Editing a minibinder against a putative Rosoideae kinase

The target was a putative non-specific serine/threonine protein kinase from Rosoideae, or possibly one domain of it.

Target sequence: MPTLFLHFFLFLFTTTVTNLIPVVHSNYIEAQQQSLLHFKKSLDVTHSNPTKLITWNSSTDCCSWLGVTCSTNGRVVGLDLSGEHFSNRNIDNSSSLFQLQHLQSLNLAYNNFLGSSIPSAIEKLANLRYLNLSEAFFFWANSH

Starting binder: MHIILDLDELTFYFEVDGVKILLRFDENGEIIFIEINGEFYFDEEDDESLIELINKYLTKEAKELFLKLFKIFKKKLKK

This is the structural model for those sequences.
């Protein structure tokens, strides 16, 4: 009789360990990968020779991708796609790029965004400290 | 077109239609100077003075873009 209760308590004690931190961590890592892959999907690379975007795929950690910089906590903090020469998609405020809330550095220089306005959603990137849009051909006015 | 916003270097660079504007800030977020096409402007202490200055160089549309980006930059300087 007493040994049965002891075994039950030992079983309960060994099975009560909960580990919620990996679940929370896993959720935002997957969300970041999906946001970046959705952004990649919006790009036209048929006439470019991308050197960074070719490393982006669903079977690898996005923190290992060329052009992606992560913090020690696994947050995407840097995105450098400068000089990939992709052609314009209609980037707007709904772009999955703006879901990367920890982004500190964004470099889209030397790509072709002709036909797009600079999205106001850039303001929502509260941690952004560096932005380079040089030679990205954003529409800034009705062209003359 | 060249647009660079760098909060770590306290630098705002804007070039549209051949007009080159460089803003440099101190660590308190105050403008140290404005350079436009090689001409330096000191003592431009508020946004209204900057607006009046850029009106001399930028078209309406380019000014609207400049001000949009400038306001974003200033907000981020405050954290």
């Amino acid at each position: 009789m007493p040994t049965l209760f002891l075994h039950f308590f030992l079983f309960l004690f060994t099975t009560t360990v909960t580990n919620l931190i990996p679940v929370v961590h896993s959720n935002y890592i997957e969300a970041q990968q999906q946001s970046l892959l959705h952004f990649k999907k919006s790009l036209d690379v048929t006439h470019s020779n991308p050197t960074k975007l070719i490393t982006w795929n669903s079977s690898t950690d996005c923190c290992s991708w060329l052009g992606v910089t992560c913090s020690t906590n696994g947050r995407v903090v840097g995105l450098d796609l400068s000089g990939e020469h992709f052609s314009n998609r209609n980037i707007d405020n709904s772009s999955s790029l703006f879901q990367l809330q920890h982004l500190q550095s964004l470099n889209l220089a030397y790509n072709n965004f002709l036909g797009s306005s600079i999205p106001s959603a850039i303001e929502k990137l509260a941690n952004l400290r560096y932005l380079n849009l040089s030679e990205a051909f954003f529409f800034w006015a009705n062209s003359h | 077109m060249h647009i660079i916003l760098d909060l770590d270097e306290l630098t705002f660079y804007f070039e549209v239609d051949g007009v080159k504007i460089l803003l440099r800030f101190d660590e308190n977020g105050e403008i140290i100077f404005i350079e436009i096409n090689g001409e330096f402007y000191f003592d431009e202490e508020d946004d209204e003075s900057l607006i009046e200055l850029i009106n001399k160089y930028l078209t309406k549309e380019a000014k609207e873009l400049f001000l949009k980006l400038f306001k974003i930059f200033k907000k981020k300087l405050k954290k």

All structures and binding effects described here were computed rather than measured, so each is a prediction.

Trial 1. With glutamate in place of Leu7 and tyrosine in place of Asp8 in the binder, binding was predicted to weaken. This loop lost its backbone hydrogen bonds and salt bridge to target Arg129, and the binder's first strand slid two residues along the target. The loop probably helped hold that strand in register.

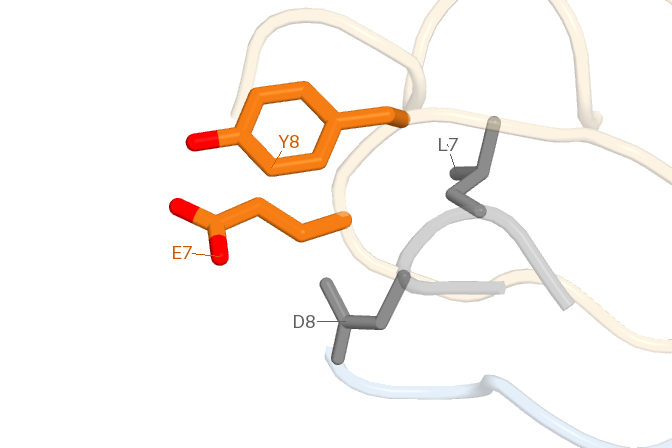
Glu7 and Tyr8, with the old binder laid onto the new pose; close-ups show old side chains gray, new ones orange and target residues blue, though none is near enough here. Here and below, any dashes link polar atoms that lie close in one sampled model; the discussion ignores those that don't recur across predictions.

Trial 2. When the binder took on arginine in place of Lys75 and asparagine in place of Lys76, its predicted engagement was enhanced. On its second helix, position 75 traded a salt bridge with target Glu123 for a hydrogen bond to that residue's backbone, while position 76 moved its hydrogen bond from the backbone of target Leu125 to that of Leu128. Neither edit could be credited alone. This design became the parent, the best so far and the basis for further edits.

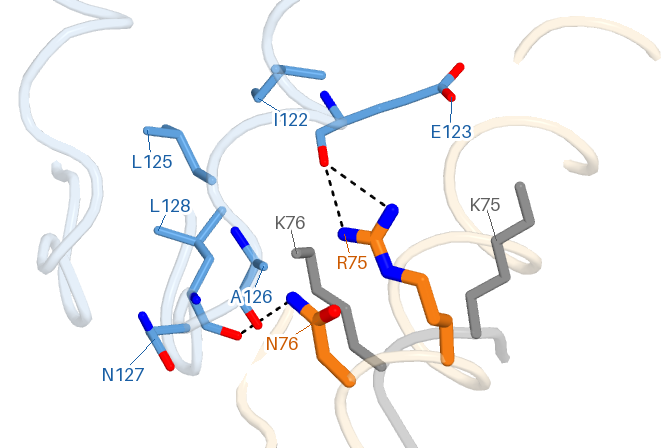
Arg75 and Asn76 beside target Glu123, Leu125 and Leu128.

Trial 3. Carrying tyrosine in place of Ile72 and glutamate in place of Lys79, the binder was predicted to bind far worse than the parent. Tyr72 added contacts with target Leu125 and Leu128, but the binder's last residue lost its hydrogen bond to the backbone of target Ala126. That loss, or the ring's bulk, may have outweighed the gains.

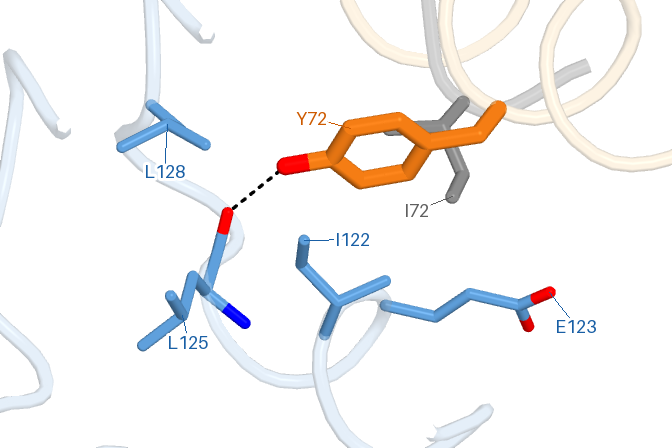
Tyr72 among target Ile122, Glu123, Leu125 and Leu128.

Trial 4. With isoleucine in place of Leu7 and methionine in place of Leu69, binding was predicted to improve, and both edits were kept. Ile7 preserved the backbone hydrogen bond and packing with target Arg129, while Met69, on the second helix, only grazed target Ile118. These small differences did not explain the gain.

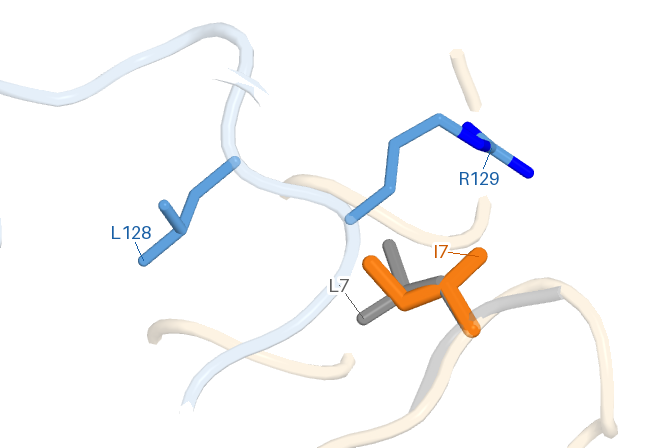
Ile7 next to target Leu128 and Arg129.

Trial 5. When the binder took on arginine in place of Leu65 and histidine in place of Lys68, its predicted engagement was severely impaired. Leu65 had rested against target Ile118 and Trp140, whereas Arg65 lay against Phe139, and binder Val16, Asp17 and Ala62 also let go of Trp140. Position 68 switched its hydrogen bond from target Ile118 to Glu123. Placing a charge in a hydrophobic patch was a plausible cause.

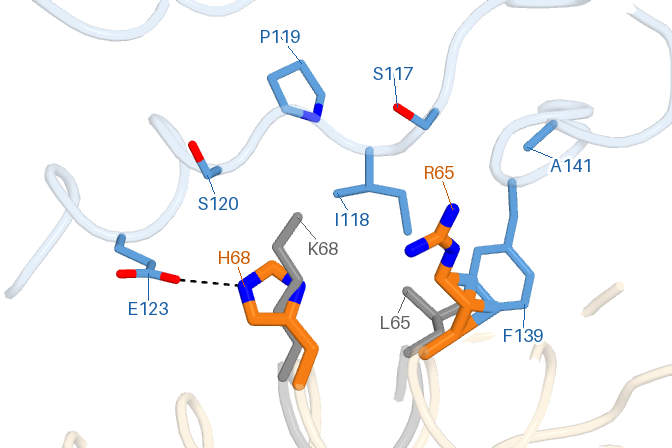
Arg65 and His68 with target Ile118, Ser120, Glu123 and Phe139.

Trial 6. Carrying arginine in place of Leu5 and histidine in place of Arg75, the binder was expected to bind far worse than the parent. It adopted a different pose, losing Leu5's backbone pairing and packing with target Leu131 and Arg75's hold on target Glu123. A charged side chain probably suited the leucine's nonpolar site poorly.

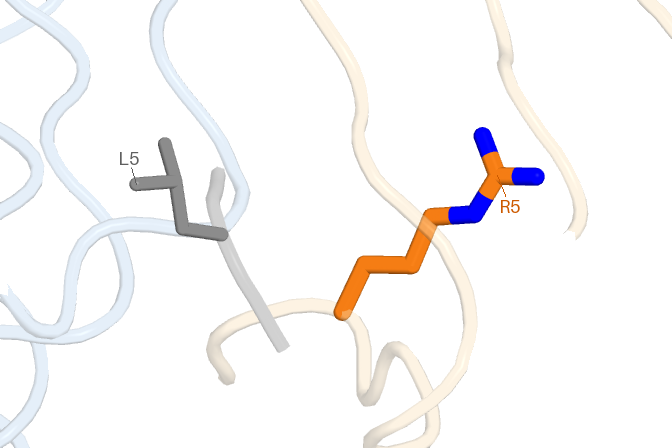
Arg5, with the old binder laid onto the new pose and no target residue near enough to draw.

Trial 7. With glutamate in place of Asp6 and tryptophan in place of Arg75, binding was predicted to weaken greatly. Glu6 still lay against target Tyr130, but its strand neighbor Ile4 lost contact with Tyr130 and Asn132. Trp75 did not replace arginine's hydrogen bond to target Glu123, so either strand or helix could have been responsible.

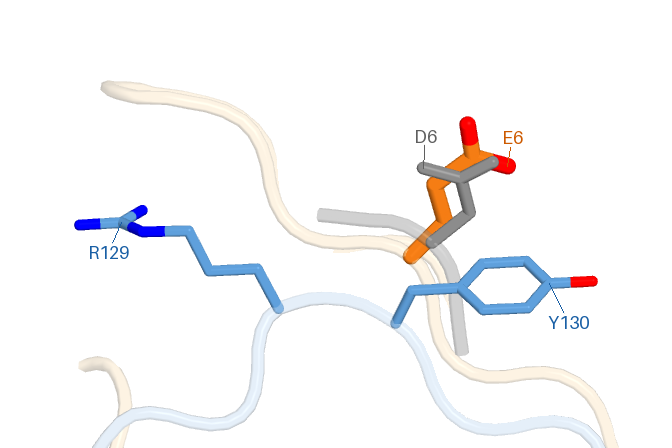
Glu6 beside target Arg129 and Tyr130.

Trial 8. When the binder took on valine in place of Asp17 and proline in place of Glu61, its predicted engagement was preserved. Val17, in a loop, met target Trp140 as aspartate had, while Pro61 kept target Ala141 but left Trp140. Neither negative charge seemed essential, and without a gain the parent stayed.

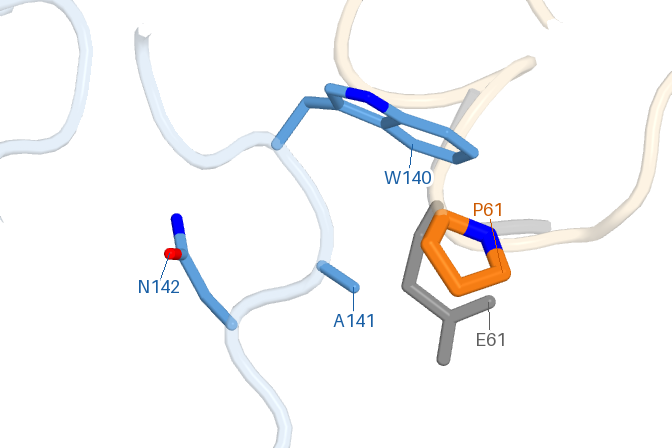
Pro61 near target Trp140, Ala141 and Asn142.

Trial 9. Carrying serine in place of His2 and phenylalanine in place of Lys68, the binder was predicted to bind better than the parent, and replaced it. Ser2 stayed against target Ser134 but gave up Glu135. Phe68 lacked lysine's hydrogen bond to target Ile118 and lay across Ser120 and Glu123. Binder Met69 now pressed on Ile118, and binder Lys71 formed a salt bridge with Glu123, suggesting a better seated helix.

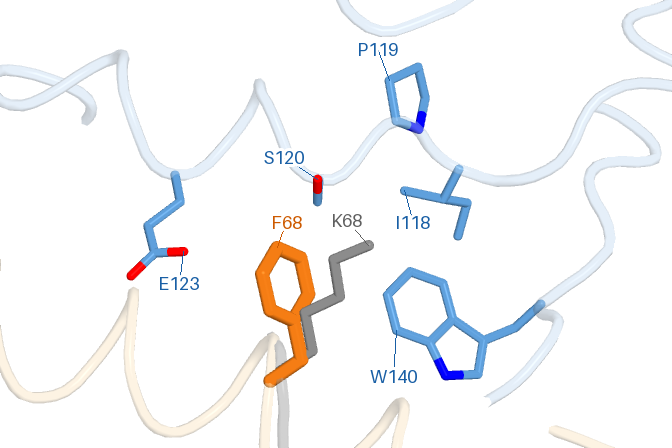
Phe68 with target Ile118, Ser120 and Glu123.

Trial 10. With lysine in place of Phe68 and isoleucine in place of Met69, binding was predicted to weaken. The ring's packing against target Ser120 and Glu123 gave way to glancing contacts, and Ile69 lost target Ile118, perhaps because it was shorter and stiffer than methionine.

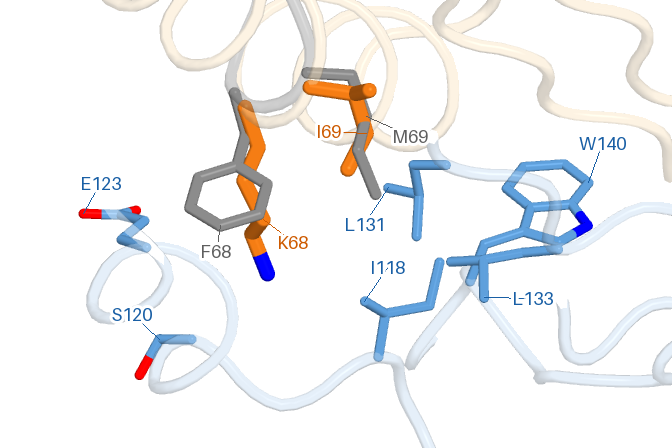
Lys68 and Ile69 near target Ile118, Ser120 and Glu123.

Trial 11. When the binder took on phenylalanine in place of Met1 and aspartate in place of Glu64, its predicted engagement was impaired. Phe1 kept the backbone bond to target Glu135 and added packing with Ile118 and Phe138, while position 64 stayed peripheral. Binder Ile72 lost target Ile122, but the contacts offered no clear explanation.

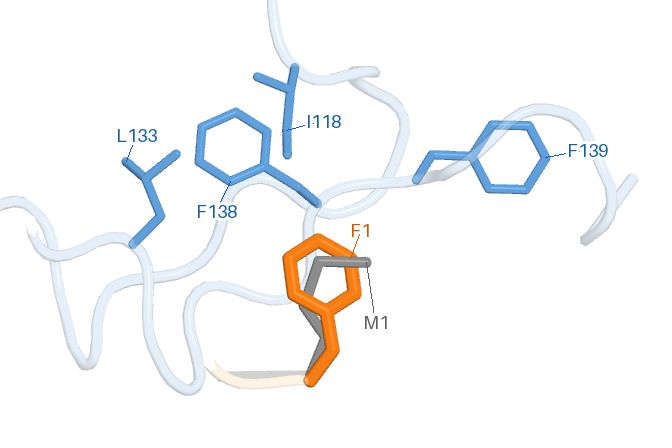
Phe1 among target Ile118, Leu133, Phe138 and Phe139.

Trial 12. Carrying glycine in place of Ser2 and tyrosine in place of Leu65, the binder was expected to bind worse than the parent. Gly2 only brushed target Ser134. Tyr65 retained target Ile118 and Trp140, but binder Met69 and Ile72 lost target Ile118 and Ile122, respectively. Glycine may have loosened the strand, or the larger ring may have nudged the helix.

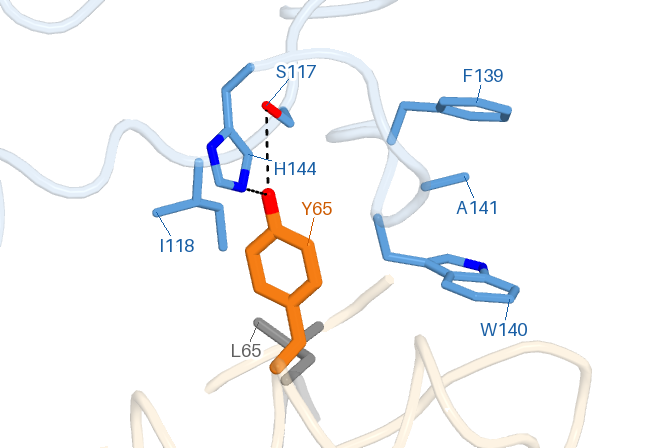
Tyr65 beside target Ile118, Phe139 and Trp140.

Trial 13. With phenylalanine in place of Leu5 and proline in place of Ile7, binding was predicted to weaken. Phe5 stayed paired with target Leu131, but position 7 lost its backbone bond to target Arg129, and binder Asp8 lost its salt bridge. Proline, rigid and lacking an amide hydrogen, probably fitted this loop poorly.

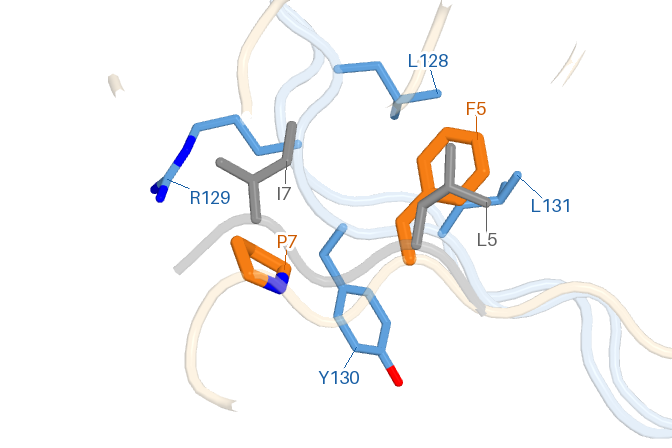
Phe5 and Pro7 along target Arg129, Tyr130 and Leu131.

Trial 14. When the binder took on glutamate in place of Leu5 and glutamine in place of Ile7, its predicted engagement was severely impaired. It could not be placed reliably on the target, so no new contacts could be read. Polar side chains presumably failed to replace the nonpolar packing against target Leu131 and Arg129.

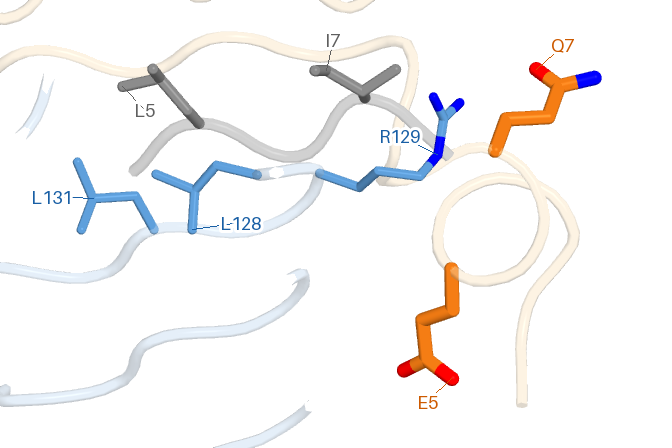
Glu5 and Gln7 laid onto the parent's pose, near target Leu128, Arg129 and Leu131.

Trial 15. Carrying threonine in place of Lys60 and histidine in place of Lys71, the binder was predicted to bind like the parent, which was retained. Position 60 had no lasting target contact either way. His71 replaced the salt bridge to target Glu123 with a hydrogen bond, apparently an adequate substitute.

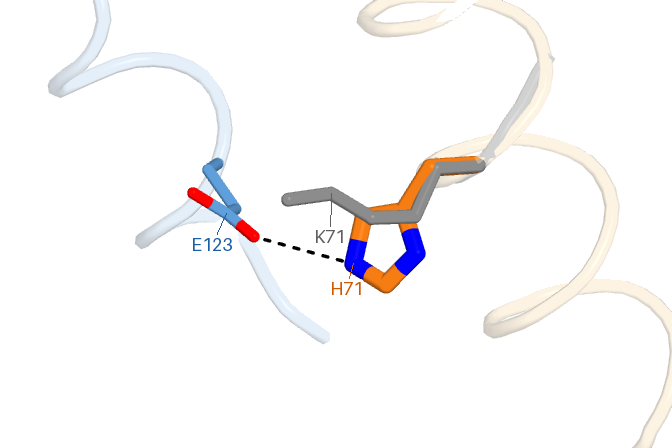
His71 beside target Glu123.

Trial 16. With tyrosine in place of Phe68 and isoleucine in place of Met69, binding was predicted to weaken. Tyr68 kept the ring's packing and added a hydrogen bond to the backbone of target Ser120. However, Ile69 lost target Ile118, and binder Leu5 shifted its packing from target Leu131 to Tyr130. Ile69, shared with trial 10, was the likelier cause, though never tested alone.

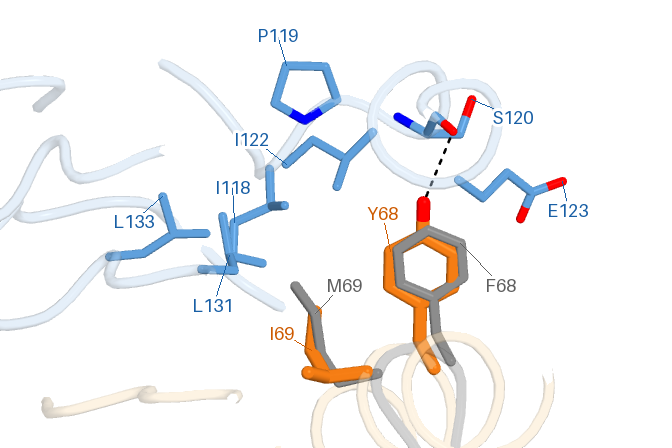
Tyr68 and Ile69 with target Ile118, Ser120, Glu123 and Leu131.

Trial 17. When the binder took on isoleucine in place of Glu61 and tyrosine in place of Lys79, its predicted engagement was severely impaired, and no trustworthy placement emerged. Glu61 had only skimmed the target, whereas Lys79 had bonded to the backbone of target Ala126. Together with trials 3 and 8, this suggested that the lysine mattered more.

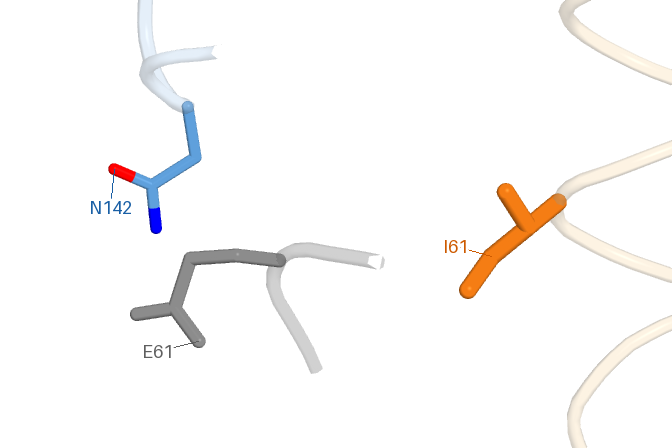
Ile61 laid onto the parent's pose, near target Asn142.

Trial 18. Carrying alanine in place of Ile3 and asparagine in place of Arg75, the binder was expected to bind worse than the parent. Ala3 stayed paired with target Leu133 but lost the hydrogen bond to Ser134. Asn75 seemed too short to reach target Glu123, and binder Leu65 and Ile72 each lost some packing.

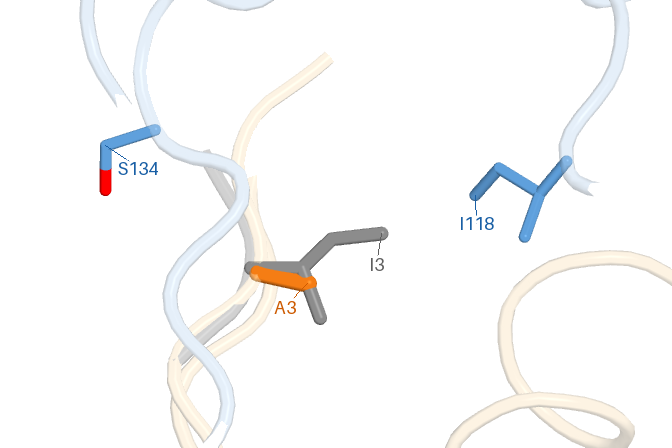
Ala3 near target Ile118 and Ser134.

The best design came from trial 9. It carried Ser2, Ile7, Phe68, Met69, Arg75 and Asn76, and was predicted to bind far better than the starting binder, with a confidently modelled interface.

Final binder: MSIILDIDELTFYFEVDGVKILLRFDENGEIIFIEINGEFYFDEEDDESLIELINKYLTKEAKELFLFMFKIFKRNLKK

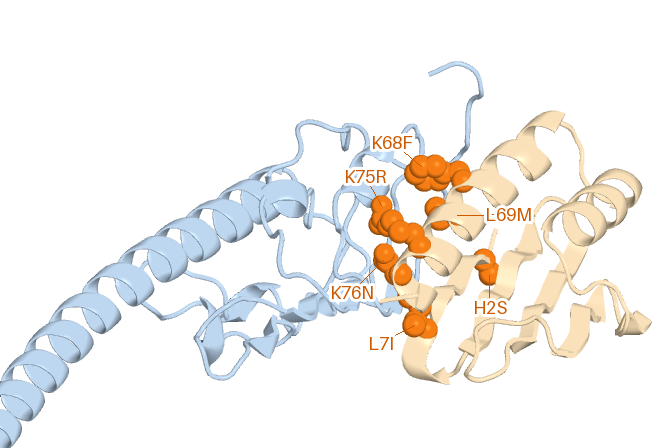
The final complex, with the target pale blue, the binder pale orange and side chains that differ from the start as orange spheres.

The predictions favored a binder that held this target with both a strand and a helix. Along the strand and its flanking loops, binder positions 1, 3, 5 and 7 paired their backbones with target Glu135, Leu133, Leu131 and Arg129. Aliphatic side chains were preferred at 3, 5 and 7, with aspartate at 8 to meet the arginine's charge.

On the helix, they favored leucine at 65 and methionine at 69 against target Ile118, with the leucine also meeting Trp140. Around target Glu123, they favored phenylalanine at 68, a hydrogen bond donor at 71 and isoleucine at 72. Binder Arg75, Asn76 and Lys79 supplied polar groups to the target's backbone. Because edits came in pairs, the features to avoid remained inferences: charge at binder positions 5, 7 or 65, proline at 7, isoleucine at 69, and replacing Arg75 or Lys79 with neutral or acidic residues.